The target is an ankyrin repeat domain-containing protein from Micrococcales.

Target sequence: MFSLMGTARRSTFEEFLEVYQPGSVESWSSDKGETLLHFALQNGQPESRVAIAMHLLDDGAYPTALILPERYTTLHLLFGHNSHDFEAEVPLLETLISGGADVNMVAGRGWGTPLQTLASRLKFSDEELEPFYNVLFAQPDLDLLREGKAGRTTLESAKLLAPGRDKLVERMEEYLHAHGQSAADS

Starting antibody Fv, with heavy (HC) and light (LC) chains each numbered sequentially: VH: EVKLVESGGGLVQPGGSLRLACATSGFAFSLYSMSWVRQPPGKALEWLGFIKMKPSGETTEYSASVKGRFTISRDNSQSSLYLQMNTLRAEDSATYYCARSLALLKYIFDYWGQGTLVTVSA VL: DIVMTQSPSSLAVSAGEKVTMNCKSSQSLFNSKYEQNFLAWYQQKPGQSPKLLIYWASKRHSGVPDRFTGSGSGTDFALTISSVQAEDLAVYYCKQDLVGATFGGGTKLEIK

Predicted structure:
Amino acid sequence: MFSLMGTARRSTFEEFLEVYQPGSVESWSSDKGETLLHFALQNGQPESRVAIAMHLLDDGAYPTALILPERYTTLHLLFGHNSHDFEAEVPLLETLISGGADVNMVAGRGWGTPLQTLASRLKFSDEELEPFYNVLFAQPDLDLLREGKAGRTTLESAKLLAPGRDKLVERMEEYLHAHGQSAADS
Amino acid sequence: EVKLVESGGGLVQPGGSLRLACATSGFAFSLYSMSWVRQPPGKALEWLGFIKMKPSGETTEYSASVKGRFTISRDNSQSSLYLQMNTLRAEDSATYYCARSLALLKYIFDYWGQGTLVTVSA
Amino acid sequence: DIVMTQSPSSLAVSAGEKVTMNCKSSQSLFNSKYEQNFLAWYQQKPGQSPKLLIYWASKRHSGVPDRFTGSGSGTDFALTISSVQAEDLAVYYCKQDLVGATFGGGTKLEIK
Repeated sequence: MFSLMGTARRSTFEEFLEVYQPGSVESWSSDKGETLLHFALQNGQPESRVAIAMHLLDDGAYPTALILPERYTTLHLLFGHNSHDFEAEVPLLETLISGGADVNMVAGRGWGTPLQTLASRLKFSDEELEPFYNVLFAQPDLDLLREGKAGRTTLESAKLLAPGRDKLVERMEEYLHAHGQSAADS
Repeated sequence: EVKLVESGGGLVQPGGSLRLACATSGFAFSLYSMSWVRQPPGKALEWLGFIKMKPSGETTEYSASVKGRFTISRDNSQSSLYLQMNTLRAEDSATYYCARSLALLKYIFDYWGQGTLVTVSA
Repeated sequence: DIVMTQSPSSLAVSAGEKVTMNCKSSQSLFNSKYEQNFLAWYQQKPGQSPKLLIYWASKRHSGVPDRFTGSGSGTDFALTISSVQAEDLAVYYCKQDLVGATFGGGTKLEIK
């Protein structure tokens, strides 16, 4: 039998509800700041991940919680996962961002910004990532010129991943143009 | 594309009943809390209630003005939201909107339908 | 039980001008858990349904142009449009979302 955290990470939503007591979302955190939401975001089954995480968020989980000292956001955990149903996960991504998760936070251990983390997941094509791109590029405060992974901006990092990220680079350049920003000269 | 389309409005006598529907498309309906909001002609908006998303058990909350008379329900398989309105009064005359909640903050409405007009008159 | 009061009830300006409209609540809208003020702004163009502009007093919703800025805290809030466009003709509603949802009476913006 898994602990509550282990159940959030590994089980179906129905199994999670058998052990989770409503109103208790804030009852546990680790000394690194890991919360029940962080474990849910690492659930290996996209349908279970979405259902459990959305339930916890409605019950008051903090989308802004950081894992320290690296400063992993909830967005970093979602984007860094190896298993996705990107279209089905859009509501979860929207909820994290609308709840205040920082789209521009720079995390340690080479993770960079959330978008740098997402872009480095080369298992997934630009076409597969498009539902998440649509959410991210709708954000008014996305900072594509912030230095993150290896001291590079998000734009610079995406260009180094060419040709696998050519569509992402196009989206970034369009975003910068539409918001009156200049890309740094390469 | 997110779309919400209300239907079922019309003319009804005081004390009567009416059922409104909101057909949705372009988003994973079962993962969003949904609200009804009304606007009497020429007046301010009034929130009526919501129904939570499926992962939150689809529970409901109502404003005091409609509690006990109105019932919100949803059919996730049809991506549809409903408002059953009973014991209608003249002050219930309004354009009725369905709205999608930002799931973390139930009372923030990011997408709205076009509205359907309900007129309650003797 | 929270009363929302908007001022002015209407105003008219020329395109390109800056406008500020105000919203006052009968009690503080600050939520200590989120450390945010639970105040939203909606735009309703003639014949259209409302559109979310701002939530948490100052956070722009996805796709909202930079010219829209929300400010204020506690009980006093403002929406500013830095350079009004012809398409901004609308009624603007503030709404508290701390205890249920309560809309203000609206501010009608006309473009000369």

All structures and changes in binding described here are computed, not measured.

## LC Y55R

What does the framework swap LC Y55R do to predicted binding?

It changes little, so the starting design remains the parent sequence. Like tyrosine, arginine rests against target S98 and hydrogen-bonds to its backbone. LC contacts with target A138, Q139 and P140 are lost at no evident cost.

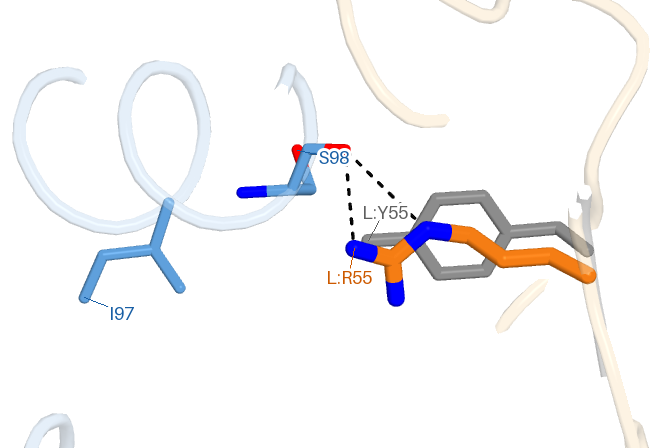
LC Y55R beside target I97 and S98, with the old side chain gray, the new one orange and target residues blue. In every panel, a dashed line is a polar contact in that particular model; some don't hold up in repeat predictions, and the text doesn't count them.

## HC K52Y

How does HC K52Y, in CDR-H2, fare?

The mutant ranks lower and is dropped. Lysine forms a salt bridge with target D58, whereas tyrosine only leans against it, and HC S56 also loses its packing there. The missing charge pair is the likely cost.

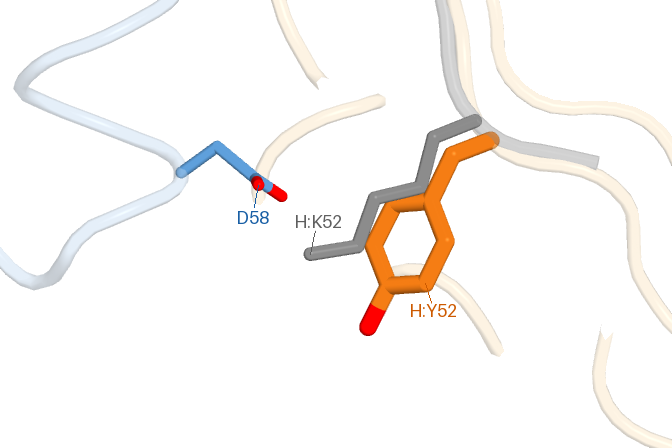
HC K52Y beside target D58.

## HC P55L

What follows from HC P55L in the same loop?

Predicted affinity rises, and the swap enters the parent sequence. Proline touches target F13, M54 and H55; leucine touches F13 and A51, keeping the backbone hydrogen bond to H55. LC W56 loses contact with target G100. Leucine's longer reach may suit this largely nonpolar helical patch.

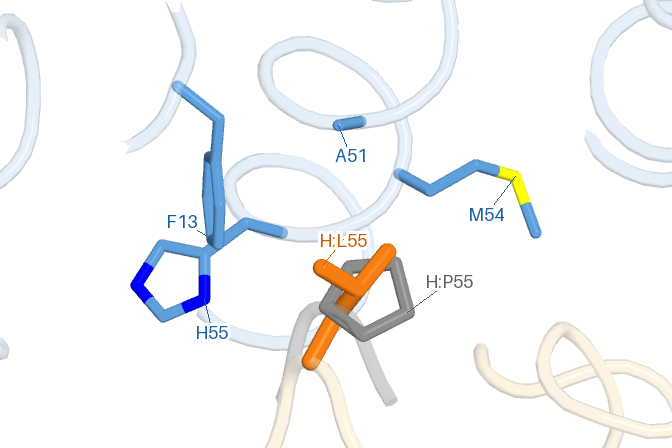
HC P55L among target F13, A51, M54 and H55.

## HC L104G

Does removing a CDR-H3 side chain with HC L104G matter?

The ranking holds steady, and leucine stays. Its contact with target P63 gives way to a glycine backbone hydrogen bond to target D58. HC M53 and A103 gain contacts, while LC K33 loses its bond to target G60. These changes may cancel.

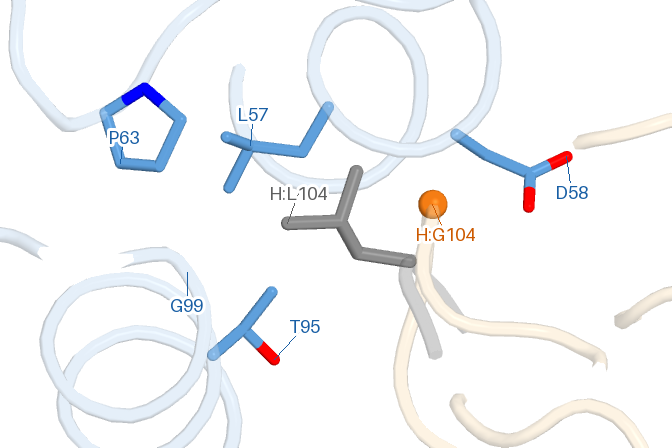
HC L104G with target L57, D58, P63, T95 and G99.

## HC S56E

What happens when HC S56E puts an acid in CDR-H2?

Predicted binding is about the same, so serine is kept. Serine's hydrogen bond to target D58 is traded for one to target H55, which loses its bond to the HC L55 backbone. Glutamate touches both target residues, but repulsion from D58 may offset the added contact.

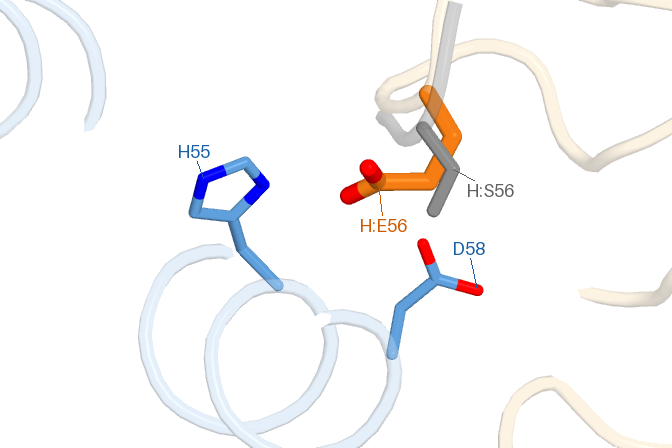
HC S56E near target H55 and D58.

## HC M34F and HC F109L

How do HC M34F in CDR-H1 and HC F109L in CDR-H3 perform together?

They are predicted to impair binding and are discarded. Neither position steadily touches the target before or after, so contacts explain neither the loss nor which swap causes it.

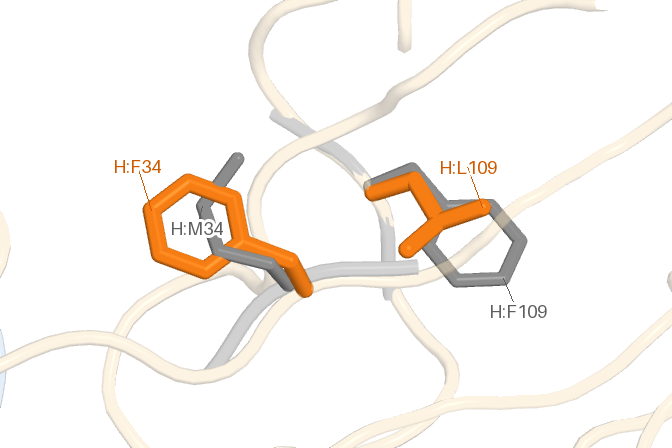
HC M34F and HC F109L, with no target residue close enough to show.

## HC A103S and LC Y55W

What comes of combining HC A103S in CDR-H3 with the framework swap LC Y55W?

A large predicted loss follows, and neither is kept. Alanine only grazes target D58, while serine sits against target T95. Tryptophan still touches target S98 but lacks tyrosine's hydrogen bond to its backbone. That missing bond may matter despite new contacts from HC M53 and LC W56, but neither swap is tested alone.

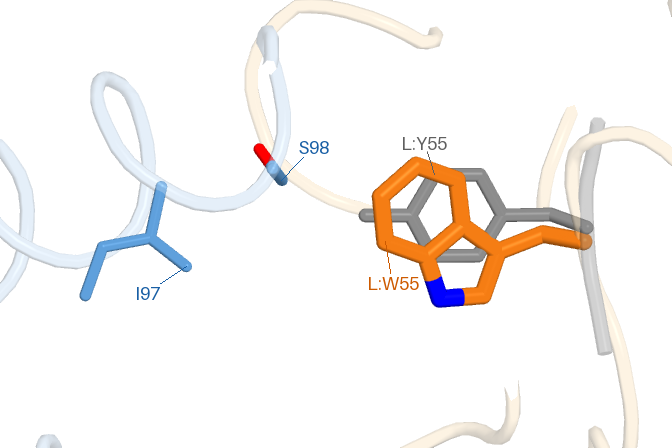
LC Y55W beside target I97 and S98.

## HC L55Y

Where does HC L55Y, an aromatic swap in CDR-H2, rank?

It is about level with the parent sequence, which retains leucine. Tyrosine keeps the contacts with target F13 and A51 and the backbone hydrogen bond to target H55, so its ring appears to add little.

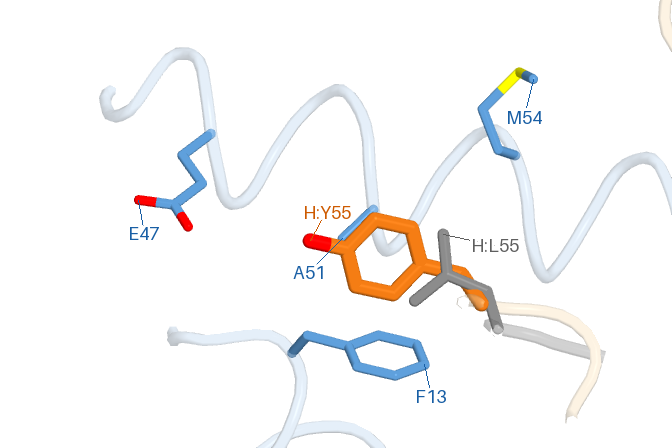
HC L55Y among target F13, E47, A51 and M54.

## LC R60H

What is the effect of LC R60H in CDR-L2?

The modelled interface deteriorates, so arginine remains. Both side chains lie against target P140, and HC M53 even gains contact with target D58. The contacts do not account for the decline.

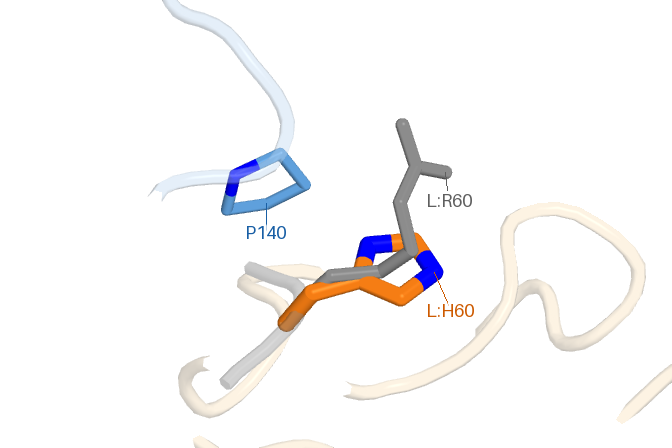
LC R60H beside target P140.

## LC R60W

And how does LC R60W fare at that position?

Predicted affinity barely moves, and the parent sequence stands. Tryptophan also meets target P140. Since it is neutral, positive charge seems dispensable here; perhaps arginine and tryptophan both cover the proline better than the smaller histidine.

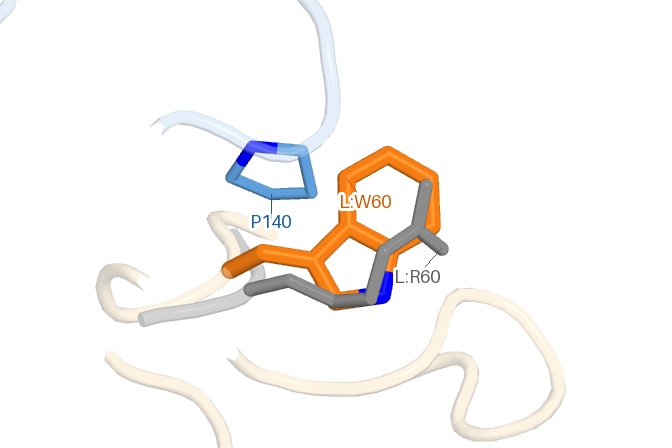
LC R60W beside target P140.

## LC K33H

What does LC K33H do in CDR-L1?

It is predicted to improve binding and is carried forward. Histidine preserves lysine's contacts with target G60 and Y62, including the hydrogen bond to the G60 backbone. It adds side-chain hydrogen bonds to target E26 and Y62, and a backbone one to Y62. A compact ring that can donate and accept hydrogen bonds plausibly suits these loops.

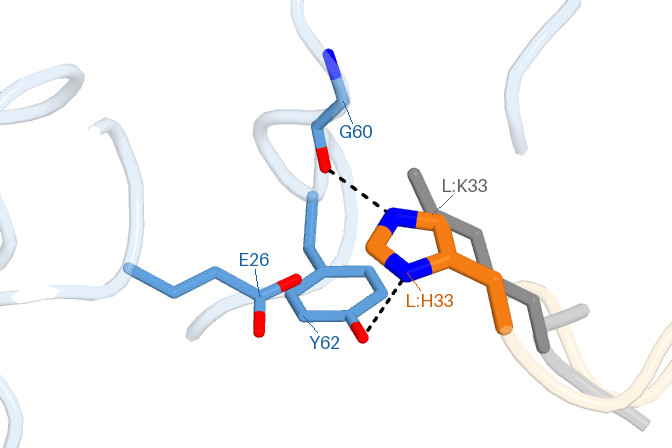
LC K33H with target E26, G60 and Y62.

## LC Y34V

How does the neighbouring swap LC Y34V turn out?

The mutant ranks far lower and is set aside. Tyrosine lies against target Y62, a contact that the short valine may be unable to supply. The mutant cannot be placed reliably on the target, however, so its contacts are unknown and this explanation is tentative.

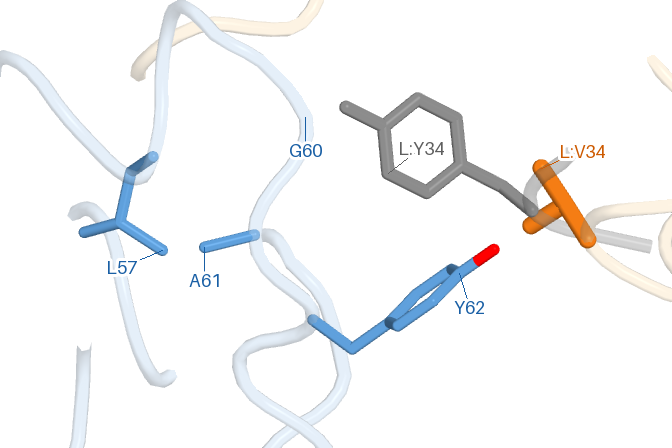
LC Y34V with target L57, G60, A61 and Y62.

## HC S33H

Does HC S33H, in CDR-H1, shift predicted binding?

Not appreciably, and the parent sequence is unchanged. Serine has no steady target contact, whereas histidine hydrogen-bonds to target D58. Meanwhile CDR-H3 contacts rearrange and HC R100 loses its salt bridge to target E94, possibly cancelling the benefit.

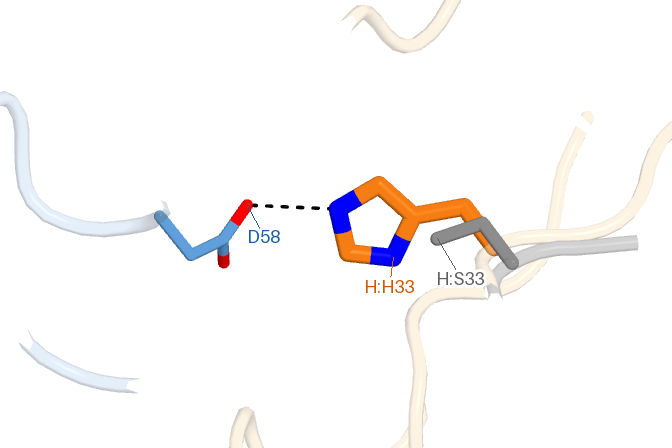
HC S33H beside target D58.

## HC S33H and HC D110F

What if HC S33H comes with HC D110F in CDR-H3?

The modelled interface improves, and both swaps join the parent sequence. Histidine again bonds to target D58, and phenylalanine reaches target S98, where aspartate had no steady contact. HC L102 loses touch with target T95, but the HC R100 salt bridge survives. Since HC S33H alone makes little difference, HC D110F appears to contribute, though it may need the histidine to do so.

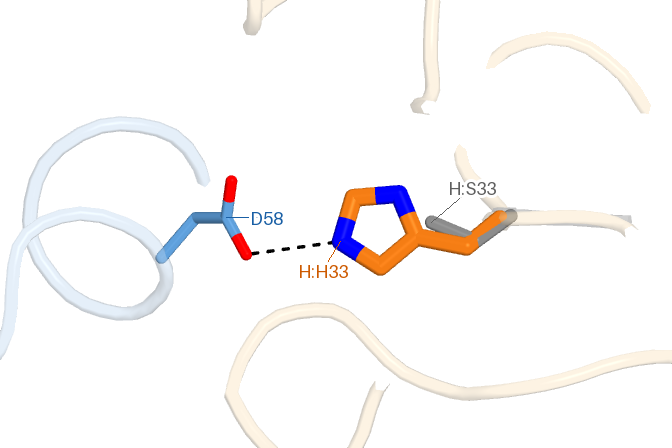
HC S33H in the double mutant, beside target D58.

## HC L105Y

What results from HC L105Y in CDR-H3?

Predicted affinity falls, so leucine is retained. Tyrosine keeps the contact with target S98 and adds a hydrogen bond to its backbone, while HC A103 shifts from target D58 to M54. The bulkier ring may displace the loop, but the contacts give no clear cause.

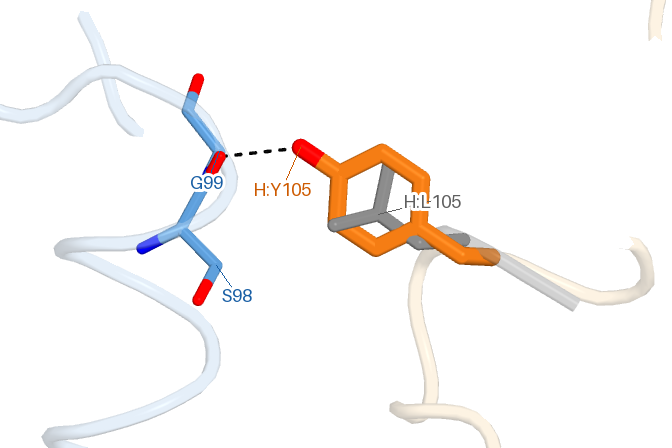
HC L105Y near target S98 and G99.

## HC L102Y

How does HC L102Y, in the same loop, compare with the parent sequence?

It ranks about the same and is not adopted. Leucine touches target E94, while tyrosine spreads across E94, T95 and S98. HC L104 loses target L57 and LC R60 loses target P140, which may balance the wider contact.

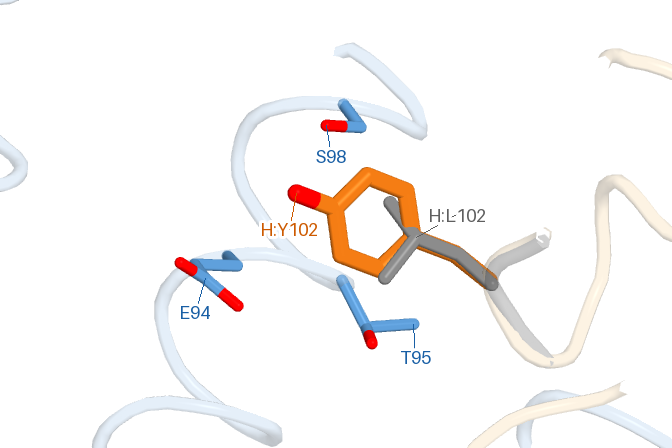
HC L102Y with target E94, T95 and S98.

## What the predictions favor

The best design carries HC S33H, HC P55L, HC D110F and LC K33H. It ranks far higher than the start, and its interface is predicted with confidence.

Final sequence: VH: EVKLVESGGGLVQPGGSLRLACATSGFAFSLYHMSWVRQPPGKALEWLGFIKMKLSGETTEYSASVKGRFTISRDNSQSSLYLQMNTLRAEDSATYYCARSLALLKYIFFYWGQGTLVTVSA VL: DIVMTQSPSSLAVSAGEKVTMNCKSSQSLFNSHYEQNFLAWYQQKPGQSPKLLIYWASKRHSGVPDRFTGSGSGTDFALTISSVQAEDLAVYYCKQDLVGATFGGGTKLEIK

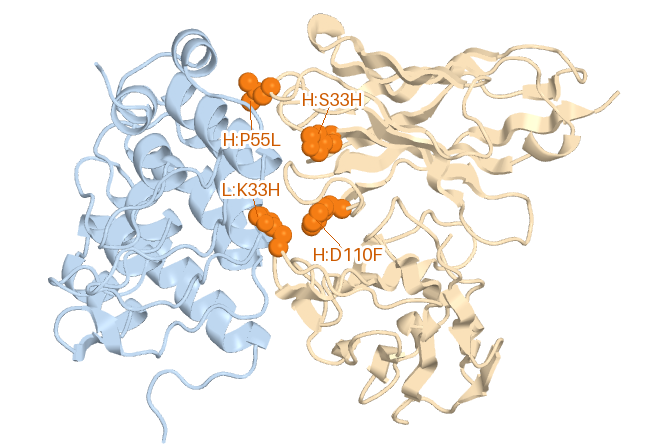
The final complex, with the target pale blue, the binder pale orange and side chains that differ from the start as orange spheres.

The predictions favor positive and hydrogen-bonding partners for the target's acids: HC K52, H33 and S56 around target D58, and HC R100 and Y32 at target E94. The patch at target F13 and A51 suits leucine at HC 55, with tyrosine about as good.

At target G60 and Y62, they favor histidine at LC 33 beside tyrosine at LC 34. Target S98 is best served by nonpolar HC L105 and F110, the latter tested only alongside HC H33, plus a side chain at LC 55 that bonds to its backbone, as tyrosine and arginine do. Target P140 suits a large residue at LC 60, either arginine or tryptophan.

The predictions argue against trading the HC K52 charge for tyrosine, shrinking LC Y34 to valine or LC R60 to histidine, and enlarging HC L105 to tyrosine. They also disfavor HC M34F paired with HC F109L, and HC A103S paired with LC Y55W. An added hydrogen bond or broader contact does not ensure a predicted gain, so each swap should be weighed against what the rest of the interface gives up.